# Varying a minibinder against a DUF2007 protein

The target is a DUF2007 domain-containing protein from Mesorhizobium.

Target sequence: MSGKLVTAAIYDNRPKAEVCVSMLAAYGIYALATHMSDSRLGLIHVQVVDSDVEAAKGLIGSVPEEGD

Starting binder sequence: MIREVERIIGELRSPSVRRLLAGWFSRRVIENGMRTRPRVPLRIAEDALRRLDEIDPGDRDAAELRAAFRRLAVILRAAAERAERAMGLPN

Predicted complex (target, then binder):
């Protein structure tokens, strides 16, 4: 049985989520961009297998933006 | 090449999209990738294009990202091919 899918990141549109999925795939992490069908905010969840969630969060959070 | 990548990203209208792509295609990430895994930045752009083409988003971010990734893929492919020839890797 495969493990559960859990949310590693949430984006306010699908294009951002798909770029995140592409980055995770390039580092060997399988991910899906899942639209929350009842959300009026249009939030898109990037979901990974629970065993990958810490690695995915580390990759997403390790992308530098500022030195501060 | 890095300046062209930075210029393409800087033309994006959405600040959050610009910040996301600047992180994933930063000078450090691209330069390190070209020395070790020269196709990784290209793979990201090509996979993103494929995924964006499967979605019919009506918003400006989707249109901008498709245009940006098409331009980035051209640049990143040329850079990856040059790096691979310098490393002796097959085409």
């Amino acid at each position: 049985m495969s493990g559960k899918l859990v949310t590693a990141a949430i984006y306010d549109n699908r294009p951002k989520a798909e770029v995140c999925v592409s980055m995770l795939a390039a580092y060997g992490i399988y991910a899906l961009a899942t639209h929350m069908s009842d959300s009026r905010l249009g939030l898109i969840h990037v979901q990974v297998v629970d065993s990958d969630v810490e690695a995915a969060k580390g990759l997403i959070g390790s992308v530098p933006e500022e030195g501060d | 090449m890095i300046r062209e990548v930075e210029r393409i990203i800087g033309e994006l209208r959405s600040p959050s999209v610009r910040r996301l792509l600047a992180g994933w295609f930063s000078r450090r990430v691209i330069e390190n990738g070209m020395r070790t895994r020269p196709r990784v930045p290209l793979r990201i752009a090509e996979d993103a294009l494929r995924r964006l083409d499967e979605i019919d988003p009506g918003d400006r971010d989707a249109a901008e990202l498709r245009a940006a990734f098409r331009r980035l893929a051209v640049i990143l492919r040329a850079a990856a091919e040059r790096a691979e020839r310098a490393m002796g890797l097959p085409n």

All structures and binding outcomes described here are computed predictions, with no experimental measurements behind them.

## Around target Lys16 and Ser22

The first mutant has glutamine in place of binder Val17, a helix 2 residue that rests against target Lys16. This sequence is predicted to bind about as tightly as the starting design, which remains the incumbent, the best design so far and the parent of each new mutant. Glutamine only grazes the lysine, suggesting that the valine's contact contributes little.

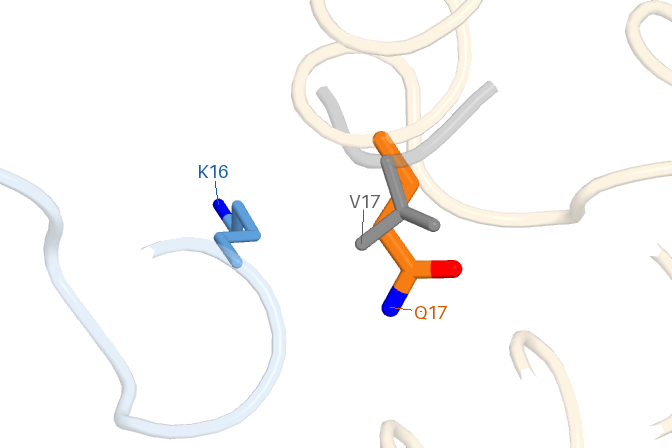
Glutamine in place of binder Val17 beside target Lys16, with the old side chain gray, the new one orange and the target residue blue. These views use one predicted model apiece and draw its polar contacts as dashes; a bond that most other predictions lack is treated as absent in the text.

Next comes valine in place of binder Ala45, a helix 4 residue with no lasting target contact. The predicted verdict is a roughly equivalent binder, and alanine stays. Valine does not engage the target either. Binder Leu20 now meets target Tyr11, and binder Trp24 meets target Val19 and Cys20, but these added contacts bring no clear benefit.

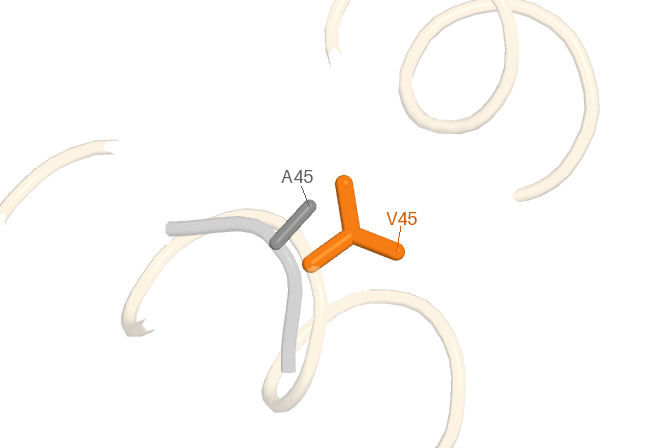
Valine in place of binder Ala45, with no target residue near enough to draw.

One turn along the helix, a mutant has phenylalanine in place of binder Ala48, whose backbone forms a hydrogen bond with target Ser22. It is predicted to engage the target less tightly than the incumbent does and is set aside. No reliable bound structure emerges. A backbone hydrogen bond requires close approach, so there is probably too little room for an aromatic ring.

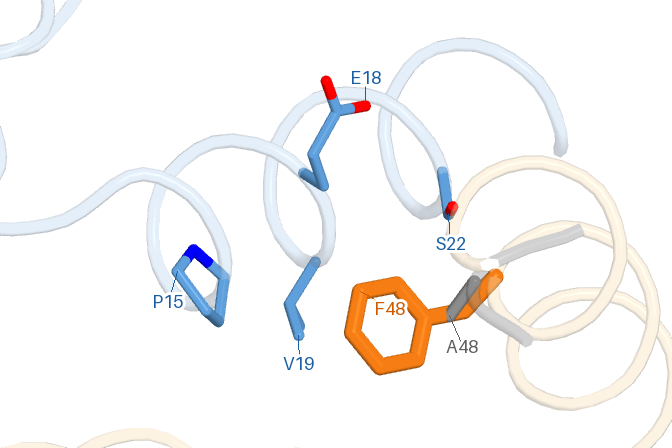
Phenylalanine in place of binder Ala48, with target Pro15, Glu18, Val19 and Ser22.

## Along the target helix, from Arg14 to Ala26

Four binder mutations come together: tyrosine in place of Ala48, threonine in place of Arg51, glutamate in place of Ile55 and tryptophan in place of Leu65. The alanine bonds to target Ser22, and the arginine lies across target Glu18 and Val21, forming a salt bridge with the former. The isoleucine touches target Arg14, and the leucine target Pro15.

This sequence is predicted to bind far more loosely and is dropped. It has no dependable pose to inspect. Crowding and loss of the salt bridge are both plausible causes, but their effects cannot be separated.

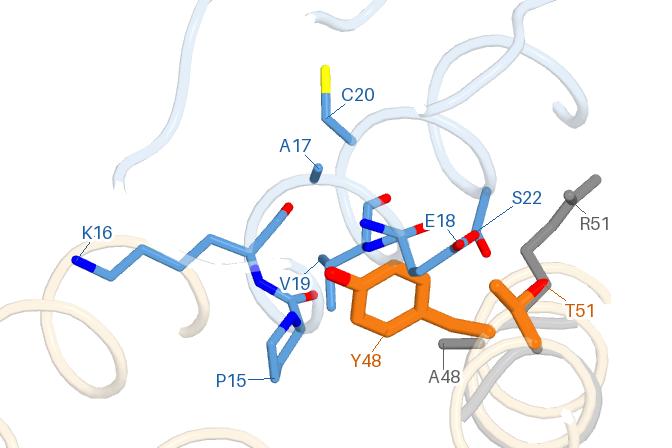
Tyrosine and threonine in place of binder Ala48 and Arg51, overlaid on the earlier pose near target Glu18, Val19 and Ser22.

Another mutant carries tryptophan in place of binder Arg43, on helix 4, which has no persistent target contact in the incumbent. The computed verdict is a severely impaired binder, so arginine is retained. The mutant cannot be placed with confidence, and the incumbent's contacts do not explain the loss. Perhaps a flexible, charged side chain fits beside the interface where a rigid ring cannot.

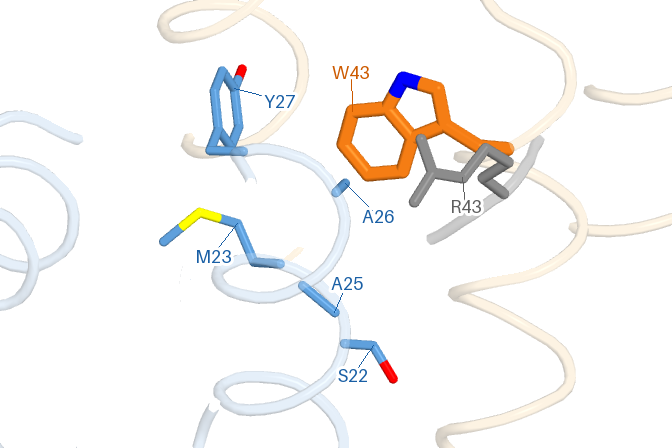
Tryptophan in place of binder Arg43, overlaid on the earlier pose near target Met23, Ala26 and Tyr27.

The next binder combines proline in place of Gly23, threonine in place of Ile55, leucine in place of Asp59 and valine in place of Leu65. Originally, the glycine brushes target Val63 and Pro64, and the isoleucine rests on target Arg14. The aspartate skims target Pro15, which the leucine contacts more fully.

This mutant is expected to engage the target far less tightly than the incumbent does and is discarded. Its binding geometry is uncertain. Proline, lacking a backbone amide hydrogen, may disrupt helix 2, although the other mutations could also contribute.

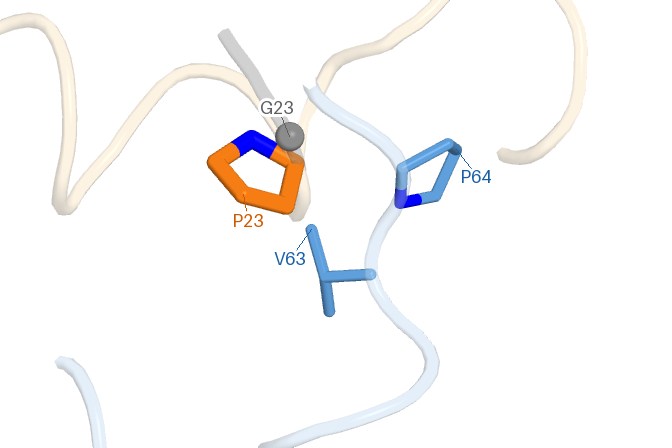
Proline in place of binder Gly23, overlaid on the earlier pose beside target Val63 and Pro64.

A single mutation puts alanine in place of binder Leu65, the helix 5 residue lying against target Pro15. The sequence is predicted to bind more loosely, and leucine is kept. Although no trustworthy complex results, a reasonable inference is that a methyl group is too short to cover the proline's nonpolar ring.

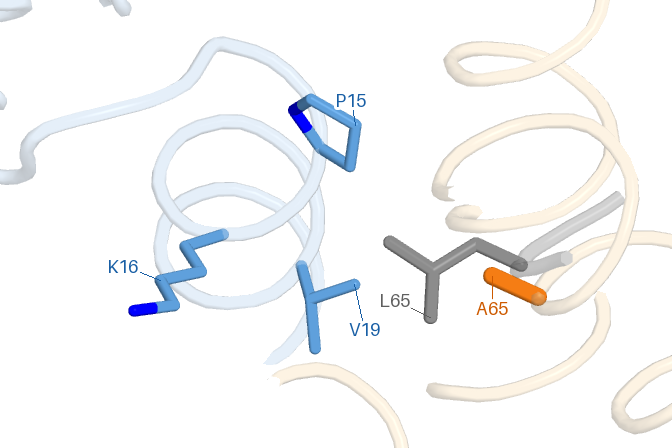
Alanine in place of binder Leu65, with target Pro15, Lys16 and Val19.

Now the binder receives glutamate in place of Leu21, leucine in place of Ile55, valine in place of Asp59 and alanine in place of Asp61. In that order, the old residues graze target Val19, lean on target Arg14, brush target Pro15 and hydrogen-bond to target Asn13.

The predicted verdict is an impaired binder, and none of these mutations is adopted. The bound arrangement is unresolved. A charge near nonpolar target Val19 or removal of the hydrogen bond might be costly, but neither is tested alone.

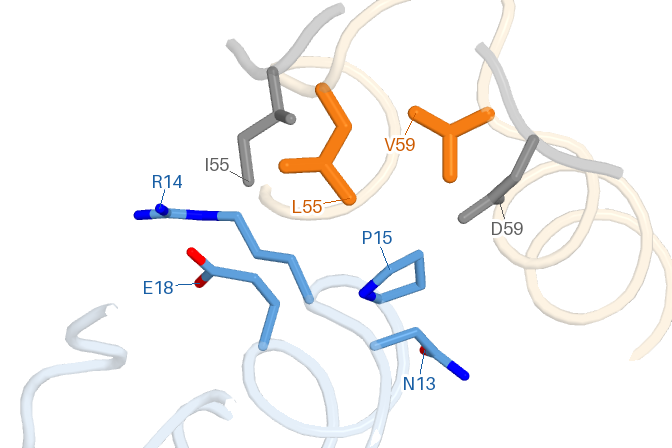
Leucine and valine in place of binder Ile55 and Asp59, with target Asn13, Arg14, Pro15 and Glu18.

Glutamine in place of binder Ala48 returns to the position whose backbone bonds to target Ser22. This binder is predicted to engage the target far less tightly than the incumbent does, so alanine again stays. No convincing pose is found. Since both a flexible polar side chain and an aromatic one fare poorly here, size is the likely constraint.

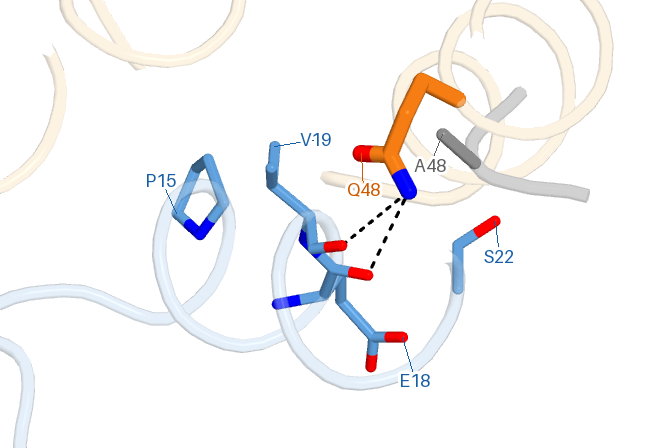
Glutamine in place of binder Ala48, with target Pro15, Glu18, Val19 and Ser22.

## The nonpolar surface at target Pro15, Val19 and Met23

On helix 2, a mutant has methionine in place of binder Leu20, which only lightly touches target Lys16 and Val19. The sequence is predicted to bind more tightly and becomes the incumbent. Methionine settles against target Tyr11 and Val19. Its longer, unbranched side chain probably reaches nonpolar surface that leucine fits less easily.

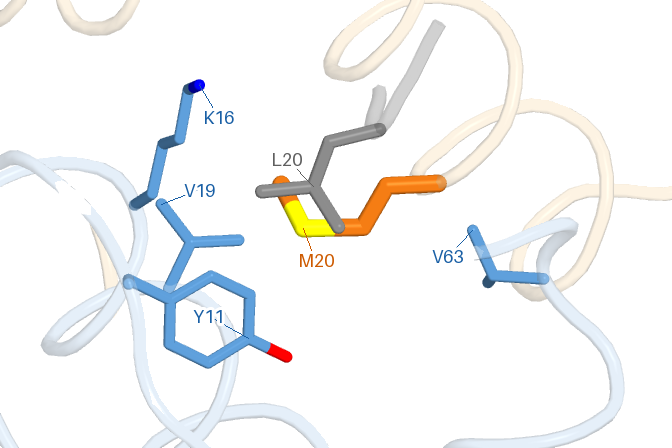
Methionine in place of binder Leu20, with target Tyr11, Lys16, Val19 and Val63.

With that methionine carried forward, the next mutation is serine in place of binder Asp59, a loop residue skimming target Pro15. The computed verdict is an essentially equivalent binder, and aspartate stays. Serine makes the same marginal contact, while binder Ile55 gains contact with target Glu18. Binder Asp61 leaves target Pro15 and forms a salt bridge with target Lys16, but also approaches the like-charged target Asp12. These gains and costs may cancel.

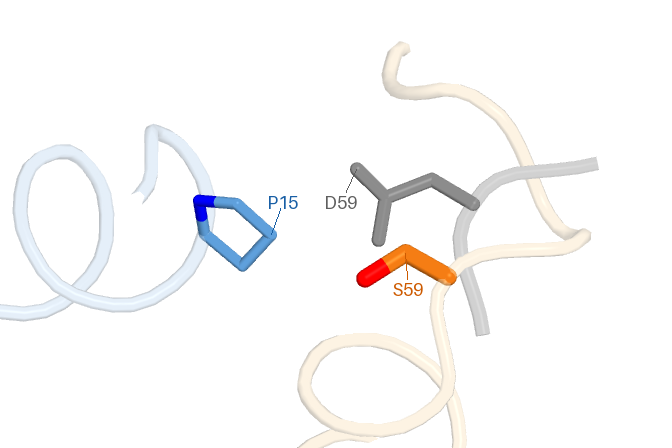
Serine in place of binder Asp59, beside target Pro15.

On helix 5, a mutant has isoleucine in place of binder Ala62, which sits against target Pro15. It is modelled as engaging the target less tightly than the incumbent does and is not kept.

Isoleucine still touches the proline, but the binder shifts. Binder Ile44 trades target Ala26 for Tyr27, and binder Asp61 gains a salt bridge to target Lys16. Binder Val17 loses that lysine, and binder Trp24 loses the hydrogen bond to the backbone of target Leu59 that it makes in the incumbent. The larger side chain seems to act as a wedge, disturbing distant contacts.

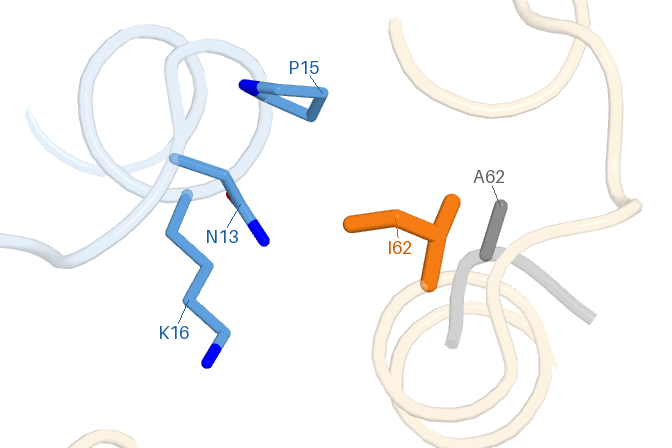
Isoleucine in place of binder Ala62 near target Asn13, Pro15 and Lys16, with the old binder overlaid on the new pose.

Next is leucine in place of binder Trp24. Besides bonding to the backbone of target Leu59, this helix 2 tryptophan covers target Val19, Cys20 and Met23. The sequence is predicted to bind with about unchanged tightness, so the incumbent stands.

Leucine contacts target Met23 and Val63, while binder Met20 reaches target Cys20 and binder Leu65 reaches target Val19. Neighbouring side chains apparently take over the vacated surface. The hydrogen bond, which leucine's side chain cannot make, seems dispensable.

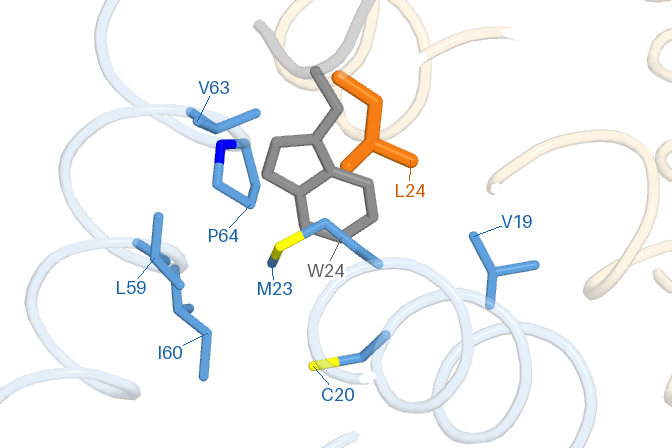
Leucine in place of binder Trp24, with target Val19, Cys20, Met23, Leu59 and Val63.

## Binder helix 4 and the rim of the interface

A mutant carries alanine in place of binder Asp53, a helix 4 residue without a stable target contact. The predicted verdict is an improved binder, which becomes the incumbent. Alanine makes no lasting contact either, so the interface does not explain the gain. Alanine favours helices more than aspartate does and may steady this binding helix.

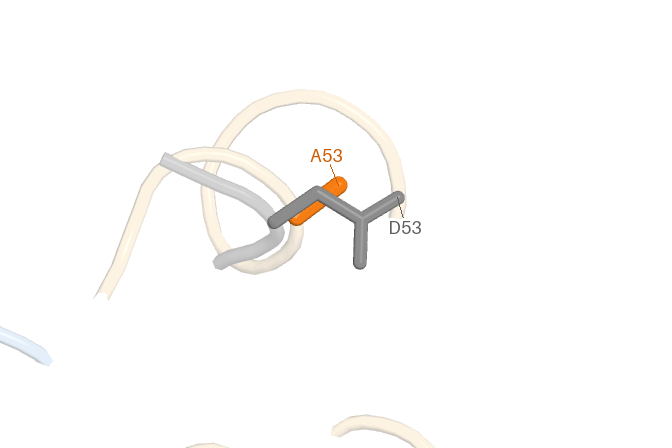
Alanine in place of binder Asp53, with no target residue close enough to show.

The following binder has histidine in place of Asp47, valine in place of Ala48, valine in place of Glu54 and glutamate in place of Leu65. The first two original residues hydrogen-bond to target Ser22, the third grazes target Arg14, and the fourth lies on target Pro15.

This mutant is predicted to engage the target far less tightly than the incumbent does and is dropped. It yields no reliable pose. Crowding near target Ser22 and lost nonpolar cover at target Pro15 would fit the earlier single mutants, though no one mutation can be blamed.

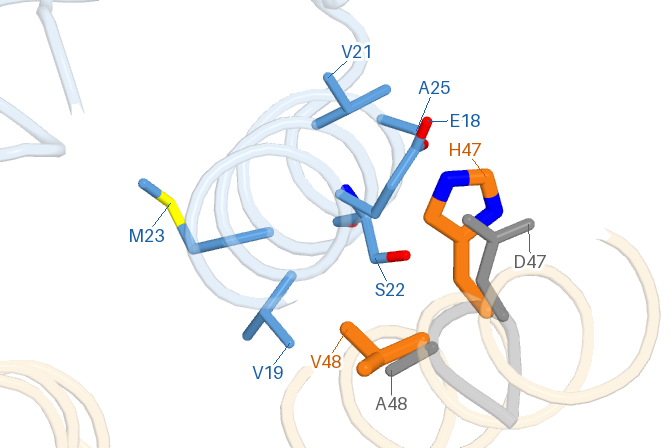
Histidine and valine in place of binder Asp47 and Ala48, overlaid on the earlier pose near target Val19, Ser22 and Met23.

Another binder combines leucine in place of Val17, leucine in place of Gly23, serine in place of Gly33 and glycine in place of Ala79. Of the old residues, only the valine has a steady partner in the incumbent, target Lys16.

The sequence is predicted to bind more tightly, and all four mutations pass into the new incumbent. Binder Leu17 keeps the lysine contact, binder Leu23 brushes target Ile60, and binder Ser33 grazes target Tyr27, while binder Gly79 has no steady partner. Elsewhere, binder Asp59 settles on target Pro15 and binder Leu65 on target Val19, as binder Met20 loses target Tyr11. Replacing two helical glycines may stiffen the fold, but the credit belongs to the set as a whole.

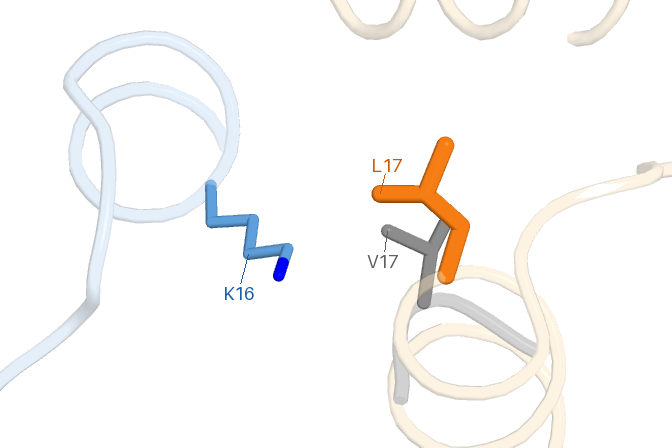
Leucine in place of binder Val17, beside target Lys16.

On helix 4, a mutant has phenylalanine in place of binder Val40, which rests against target Tyr27. The computed verdict is a severely impaired binder, and valine stays. The ring touches both target Ala26 and Tyr27, and binder Met20 regains target Tyr11. However, binder Trp24 loses a hydrogen bond to the backbone of target Ile60, and binder Leu65 loses target Val19. Extra bulk may strain the overall fit, although these changes hardly account for so large an effect.

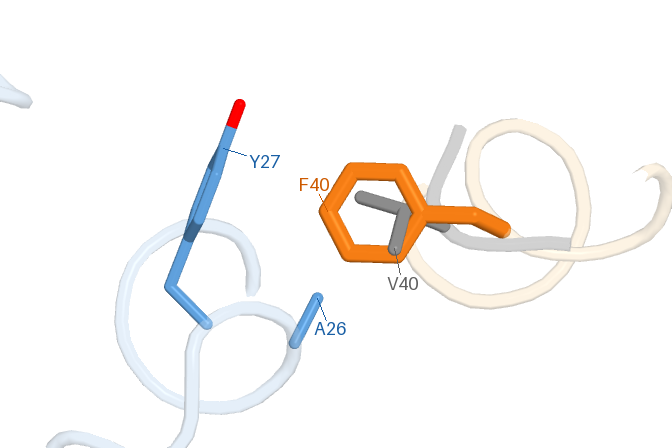
Phenylalanine in place of binder Val40, with target Ala26 and Tyr27.

## The whole interface

The best design carries Leu17, Met20, Leu23, Ser33, Ala53 and Gly79, and is predicted to bind far more tightly than the starting binder.

Final binder sequence: MIREVERIIGELRSPSLRRMLALWFSRRVIENSMRTRPRVPLRIAEDALRRLAEIDPGDRDAAELRAAFRRLAVILRAGAERAERAMGLPN

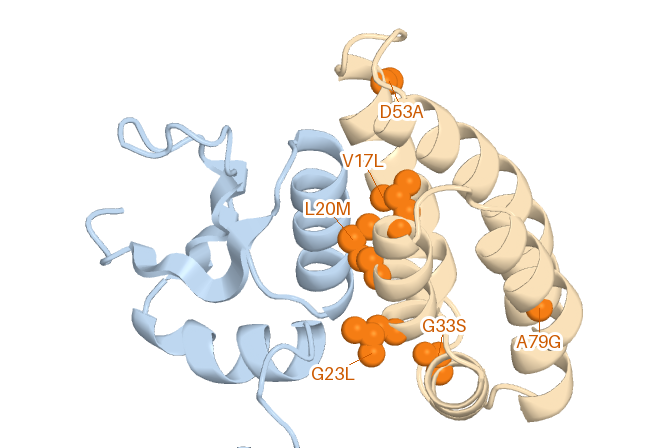
The final complex, with the target pale blue, the binder pale orange and side chains that differ from the start as orange spheres.

The predictions favour nonpolar cover along the target helix running from Arg14 to Tyr27. Binder Leu52, Ile55, Ala62 and Leu65 surround target Pro15. Binder Met20, Trp24, Leu65 and Phe69 meet target Val19, and binder Ile44 and Val40 extend the cover over target Met23, Ala26 and Tyr27. On the binder, methionine is preferred to leucine at position 20 and leucine to alanine at 65, while position 24 accepts tryptophan or leucine and position 17 tolerates glutamine.

Polar contacts border this surface. Binder Ser16 bonds to target Lys16, binder Asp61 to target Asn13, and binder Arg43 to the backbone of target Ala26. Target Ser22 bonds to binder Asp47, Arg51 and the Ala48 backbone, and binder Arg51 also pairs with target Glu18. Most of these are not tested singly, so their individual worth is uncertain.

The predictions also favour keeping alanine at binder positions 48 and 62, where space appears tight, and placing it at 53, where it may support the helix. They argue against bulky rings at binder positions 40 and 43, even when a ring would touch more of the target.